Engineer: The target is a glutaredoxin domain-containing protein from Methanomicrobiales: MPKGPQLIVYTLEHCPNCELLKGFLKKSGLKYSERDLSSAESLTELRINGVFVNEAPVLQKKDDFFTSADLFPSGKMDEGHLAKLISGD

The starting nanobody, numbered sequentially along its chain, is: QLQLVESGGGLVQAGGSMRLSCAASRNIYITDMGWHRQAPGKQRELVAKIVLGVPFYADSVKGRFTISRDNTKNTVYLQMNSLKVEDTAVYYCAAKEYFEPGAYWGQGTQVTVSS

The two are predicted to dock like this:
């Protein structure tokens, strides 16, 4: 069996960009786990990995972390950008 | 482990059309599928790819070539219209599995465009 993708999306309530990211992942056929960004466990995990932002979403791909600024550099959804970033082009 | 089987190449007159197909042995966790080509004496170059459902094209083929993917058949297609002699090359299917390093390549299929 090939290994499944290890994607974790750290989200907050009332987060339009979280919904945009999750929608893109779903239509791309990628499975992911969702975690509450504001939880102590999430903040600790992010901090251990050198991620010190409080803005959702944060996407974890294995040991790589992408902040909201990485995911939405223009502040708007860009599916081409997300595809390249998540694929690792 | 992942196998890519290309088909559809051959000889075609300039201005004509041709459709390439590439079937993957499995679909689970294939994030990128696409086509590269290599003309004699030239480096292999990207033609088109679908990355997580989003198509990308080389400038030289925009408007003439269309890439599509049928996930139910684990197959990617390249519809090539308005073919030019400059499109003559061996066309290679490529795919990337999520979480796998590197890309998988097909054996290549010759496309020859005659004037």
């Amino acid at each position: 069996m090939p290994k499944g993708p290890q994607l974790i999306v750290y989200t907050l309530e009332h987060c339009p960009n979280c919904e945009l990211l999750k929608g893109f992942l779903k239509k791309s056929g990628l499975k992911y786990s969702e975690r509450d960004l504001s939880s102590a466990e999430s903040l600790t995990e992010l901090r251990i990995n050198g991620v010190f932002v409080n803005e959702a979403p944060v996407l974890q791909k294995k040991d790589d972390f992408f902040t909201s600024a990485d995911l939405f550099p223009s502040g708007k959804m860009d599916e081409g950008h997300l595809a390249k970033l998540i694929s690792g082009d | 482990q992942l196998q890519l089987v290309e088909s559809g190449g051959g000889l075609v007159q300039a201005g004509g059309s041709m459709r390439l197909s590439c079937a993957a042995s499995r679909n689970i966790y294939i994030t990128d599928m696409g086509w590269h080509r290599q003309a004699p004496g030239k480096q292999r170059e990207l033609v088109a790819k679908i990355v997580l459902g989003v198509p990308f094209y080389a400038d030289s083929v925009k408007g003439r070539f269309t890439i599509s993917r049928d996930n139910t058949k684990n197959t990617v297609y390249l519809q090539m219209n308005s073919l030019k002699v400059e499109d003559t090359a061996v066309y290679y299917c490529a795919a990337k599995e999520y979480f796998e390093p590197g890309a998988y390549w097909g054996q290549g299929t010759q496309v020859t465009v005659s004037s």

Analyst: Every structure and binding effect here comes from computation, not experiment.

Engineer: Binder V54 contacts target F24, E79 and A83, K96 hydrogen-bonds to target S87's backbone, and Y98 rests on target P5. Is V54Y/K96T/Y98G better, worse or equivalent?

Analyst: Predicted worse, with no reliable placement to show which swap is responsible. The starting design remains the reference.

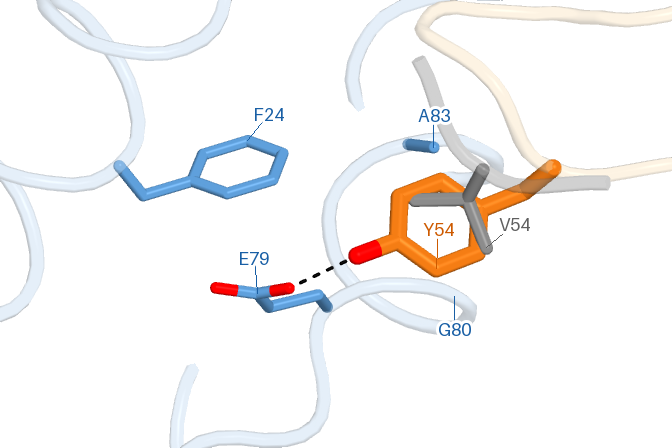
V54Y is shown with the old side chain gray, the new one orange, and target F24, E79, G80 and A83 blue. Dashes in these pictures mark polar contacts in a single prediction; a bond that most other predictions lack is treated as absent in the text.

Engineer: Is Y98H, changing just that ring on target P5, worth synthesizing for tighter binding?

Analyst: Probably not; predicted binding is about unchanged. Histidine grazes target P5 and L30, and binder D32 loses its hydrogen bond to target S87. The tyrosine may contribute little here.

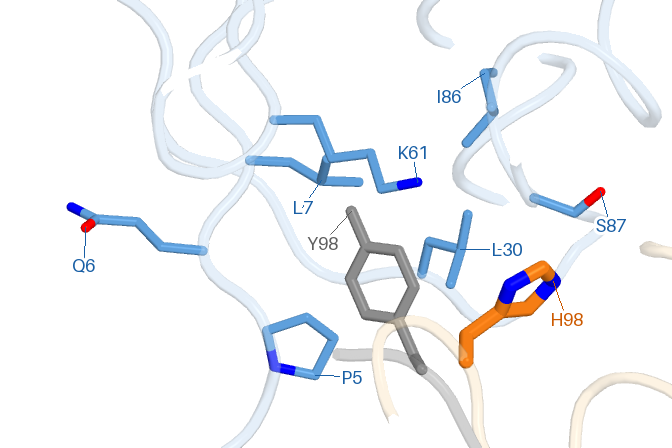
Y98H is shown near target P5, L30 and S87.

Engineer: Binder T31 brushes target L30 and S87, while F56 lies against target G80 and K84. Is T31G/F56Y a weaker or stronger partner?

Analyst: Far weaker, by prediction. With no dependable complex, the two effects can't be separated.

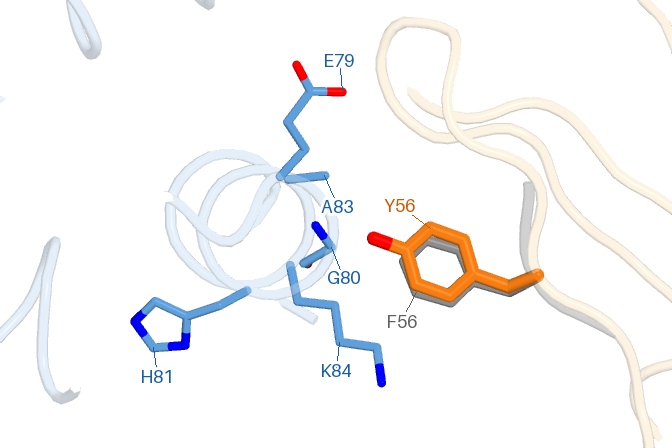
F56Y is overlaid on the reference pose near target G80 and K84.

Engineer: Evaluate R26E/F56Y/K96R. Binder R26 skims target P2, while F56 and K96 have the contacts already described.

Analyst: A much worse binder in the model, with an uncertain position. Arginine keeps the charge at 96, but the combination hides whether it is tolerated.

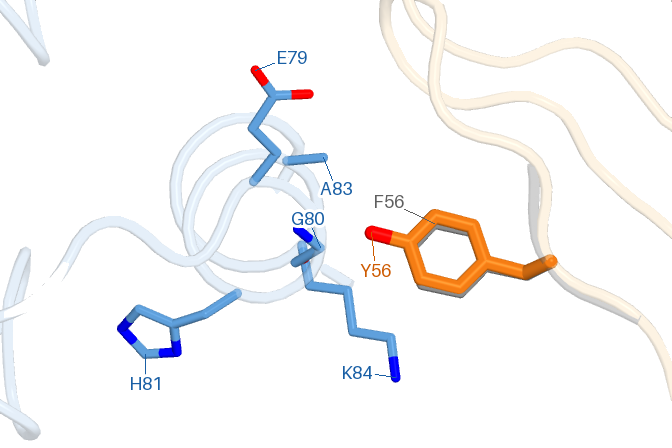
F56Y is superimposed on the reference pose beside target G80, A83 and K84.

Engineer: Binder Y29 lies along target K3, G4 and P5, and V51 and V54 both touch target A83. Is Y29W/V51R/V54N worth making?

Analyst: No, it is expected to bind far worse, and no clear arrangement emerges. Polar replacements for the valines may suit that nonpolar patch poorly, though tryptophan could also matter.

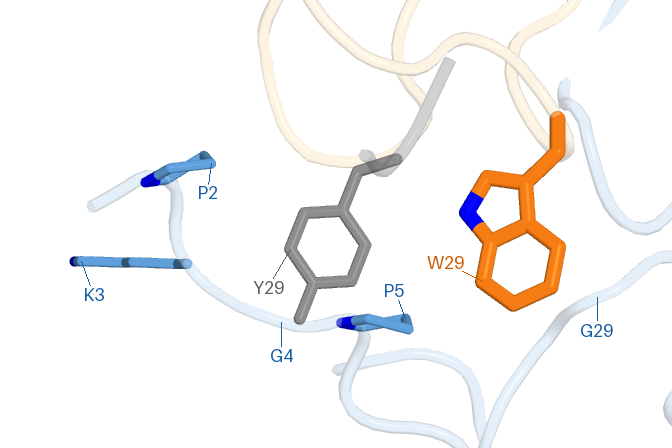
Y29W is overlaid on the reference pose near target K3, G4 and P5.

Engineer: Binder F99, in CDR3, leans on target P5 and K61. Does F99D weaken or strengthen binding?

Analyst: Neither, the prediction suggests. Aspartate forms a salt bridge with target K62, perhaps offsetting the lost ring contacts and the loss of binder D32's bond to target S87. The reference stays.

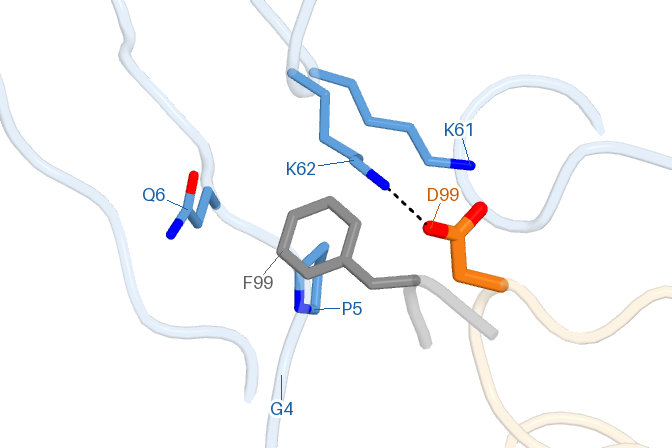
F99D is shown with target P5, K61 and K62.

Engineer: Binder P55 in CDR2 and P101 in CDR3 make no consistent target contact. Is P55I/P101D better, worse or equivalent?

Analyst: Predicted better, and it becomes the reference. Neither new residue holds on to the target, though binder Y29 gains a hydrogen bond to target K3's backbone. Replacing prolines may let the loops settle differently; direct contacts don't explain the gain.

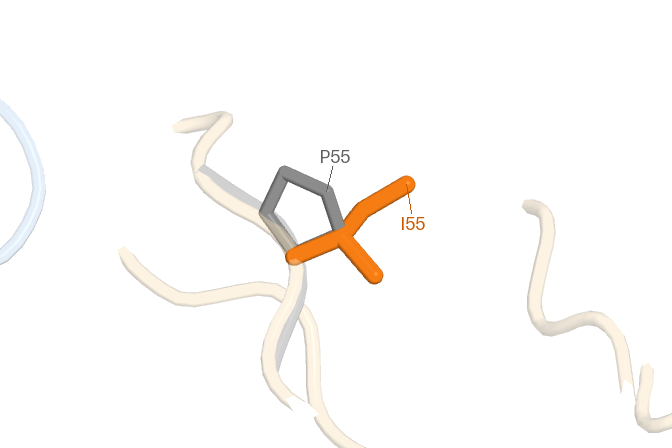
P55I is shown with no target residue near enough to draw.

Engineer: Binder Y29 now touches target P2, K3 and G4, K49 forms a salt bridge with target D89, and F56 meets target G80 and K84. Does Y29S/K49E/F56Y merit synthesis?

Analyst: No, computed binding is far worse, with no trustworthy pose. Glutamate could repel target D89, but that swap isn't isolated.

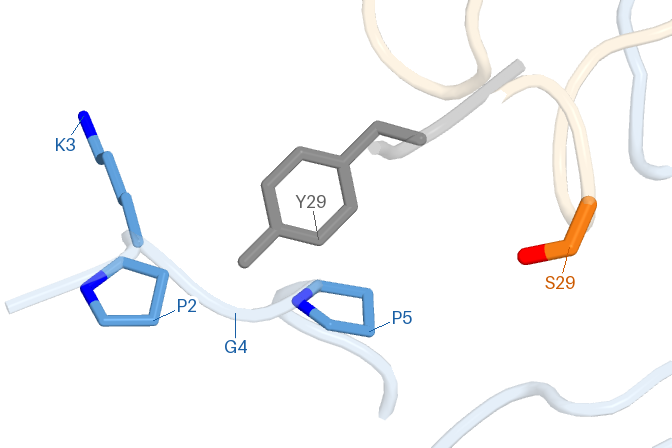
Y29S is laid onto the reference pose beside target P2, K3 and G4.

Engineer: Take F56Y alone, at the ring against target G80 and K84. Weaker or stronger?

Analyst: Far weaker in the prediction, and its placement is unresolved. Glycine lets a ring approach a helix closely, so the added hydroxyl may disrupt a snug fit. This swap could account for the earlier losses that included it, without clearing its companions.

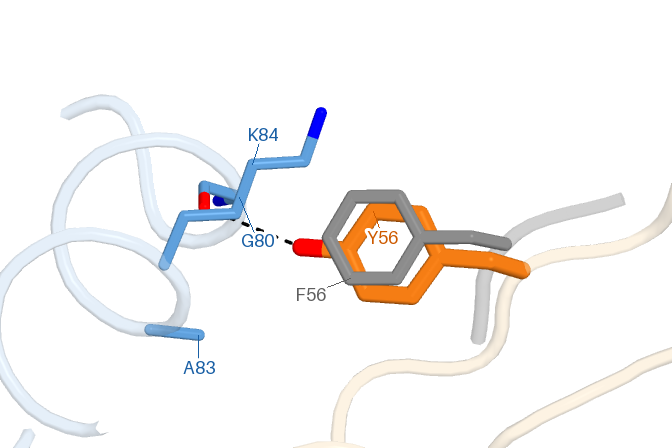
F56Y is shown with target G80, A83 and K84.

Engineer: Binder L52 nestles among target F24, S28, L30, A83 and I86, with a backbone hydrogen bond to S28. How does L52F compare?

Analyst: It is a worse predicted binder. It keeps the hydrogen bond and reaches target S87 but loses target F24. Branched leucine probably fits this hydrophobic site better than a larger, flat ring.

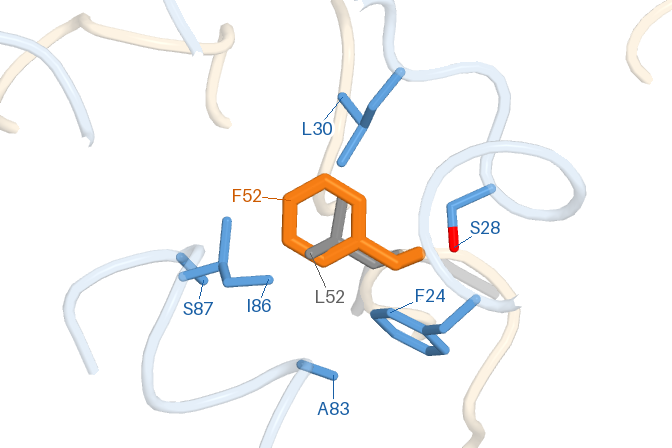
L52F is shown among target F24, S28, L30, A83, I86 and S87.

Engineer: Binder Y29 and K96 bond to the backbones of target K3 and S87 respectively, and Y98 touches target P5 and L30. Is Y29D/K96Q/Y98F worth making?

Analyst: Likely yes: predicted binding improves, making this the reference. Binder D29 and Q96 have no lasting contacts, and D32 loses its bond to target S87. However, F98 sits against target L7, L30, K61, I86 and S87, with a backbone hydrogen bond to K61. Dropping the hydroxyl may let the ring settle into that largely nonpolar patch, though no swap can take sole credit.

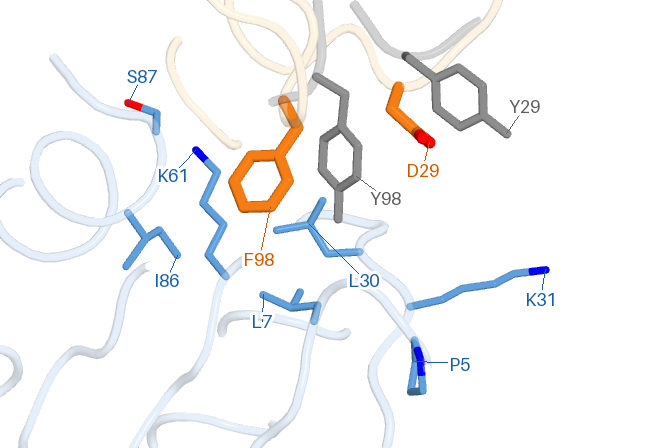
Y98F and Y29D are shown with target P5, L7, L30, K61 and I86.

Engineer: Binder V54 contacts target E79 and A83, F56 rests on target G80 and K84, and F98 occupies that patch. Is V54Y/F56Y/F98L weaker or stronger?

Analyst: Much weaker, as modelled, with no convincing complex. F56Y may be sufficient cause, so this says little about the other two.

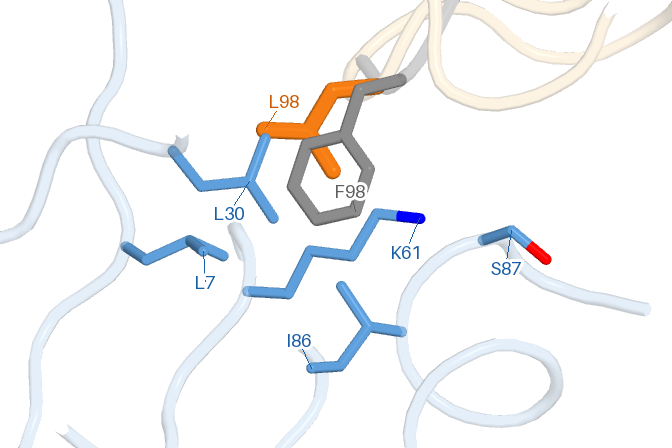
F98L is shown near target L7, L30, K61 and I86.

Engineer: Evaluate I28D/F56Y/F98I, which changes the same two rings plus binder I28, a CDR1 residue without a regular target contact.

Analyst: Predicted far worse, despite a salt bridge from D28 to target K31. Y56 only grazes target K84, I98 loses target I86, S87 and the bond to K61, and binder L52 loses its bond to target S28. A new charge pair apparently can't compensate.

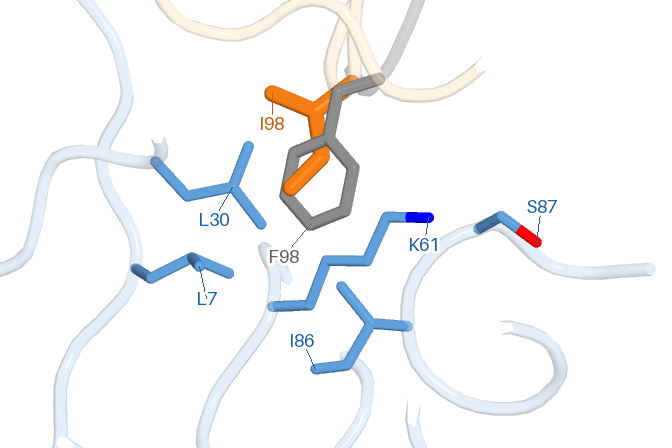
F98I is shown beside target L7, L30, K61 and I86.

Engineer: Binder V51 touches target A83. F99 now contacts target Q6, L7, K61 and K62, with a backbone hydrogen bond to K62. Should I synthesize V51W/F99D?

Analyst: No, expected binding is far worse, and the binding mode is unclear. Tryptophan may crowd target A83, but F99 has different contacts now, so aspartate may no longer be neutral there.

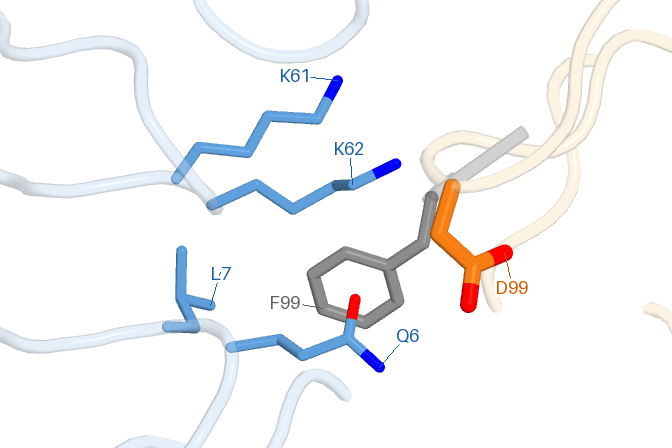
F99D is overlaid on the reference pose near target Q6, L7, K61 and K62.

Engineer: Binder Q96 has no stable target contact. Does Q96K make a weaker or stronger partner?

Analyst: Stronger, by prediction, and it becomes the reference. Lysine again hydrogen-bonds to target S87's backbone, binder D32 regains its bond to that serine, and V54 regains target F24. These gains seem to outweigh having the positive charge of target K61 nearby.

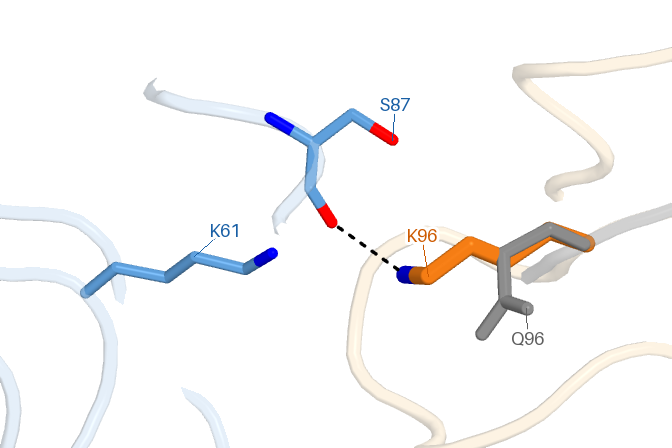
Q96K is shown with target K61 and S87.

Engineer: Binder D32 bonds to target S87, F56 meets target G80 and K84, and F98 contacts target L7, L30, K61 and I86. Is D32E/F56Y/F98L better, worse or equivalent?

Analyst: Far worse in the prediction. E32 keeps the bond but approaches negatively charged target D89, L98 loses target L30 and I86, and binder L52 loses its bond to target S28. Y56 hydrogen-bonds to target G80's backbone, which doesn't rescue the design. Repulsion and poorer packing may both contribute.

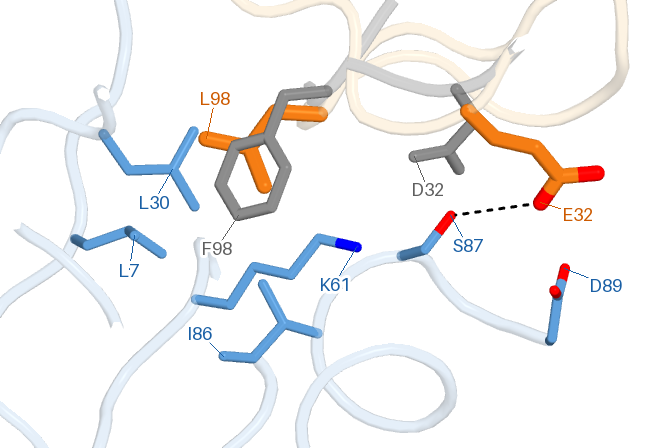
F98L and D32E are shown with target L7, L30, K61, I86, S87 and D89.

Engineer: Which design is best overall?

Analyst: The one carrying Y29D/P55I/Y98F/P101D, with K96 restored. It is predicted to bind far better than the start, through a confidently modelled interface: QLQLVESGGGLVQAGGSMRLSCAASRNIDITDMGWHRQAPGKQRELVAKIVLGVIFYADSVKGRFTISRDNTKNTVYLQMNSLKVEDTAVYYCAAKEFFEDGAYWGQGTQVTVSS

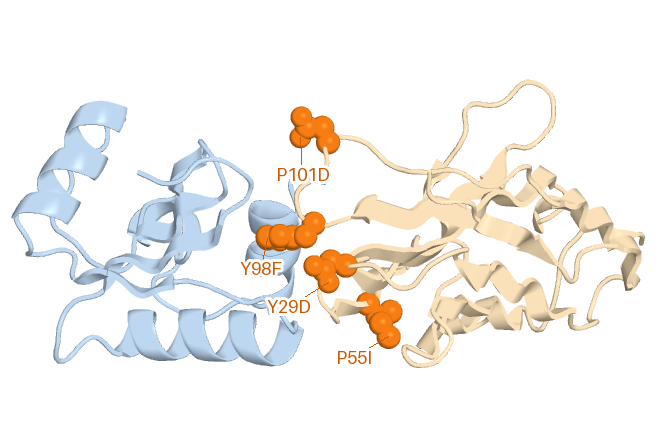
The final complex shows the target pale blue and the binder pale orange, with side chains changed from the start as orange spheres.

Engineer: What does this target want from a binder?

Analyst: The predictions favor closely fitting hydrophobic CDR2 side chains on the target's helices: valines at 51 and 54 beside target A83, leucine at 52 reaching target F24, and phenylalanine at 56 against target G80 and K84. In CDR3, the favored design puts F98 on target L7, L30 and I86, and F99 beside target K61 and K62. Polar support comes from binder K96 and D32 bonding to target S87, and K49 pairing with target D89. Replacing the prolines at 55 and 101 is favored as a pair.

The predictions argue most clearly against tyrosine at binder position 56, and also against phenylalanine at 52 and glutamine at 96. Bulky or polar residues at 51 and 54, a negative charge at 49 and nonaromatic residues at 98 are suspect, but appear only alongside other swaps.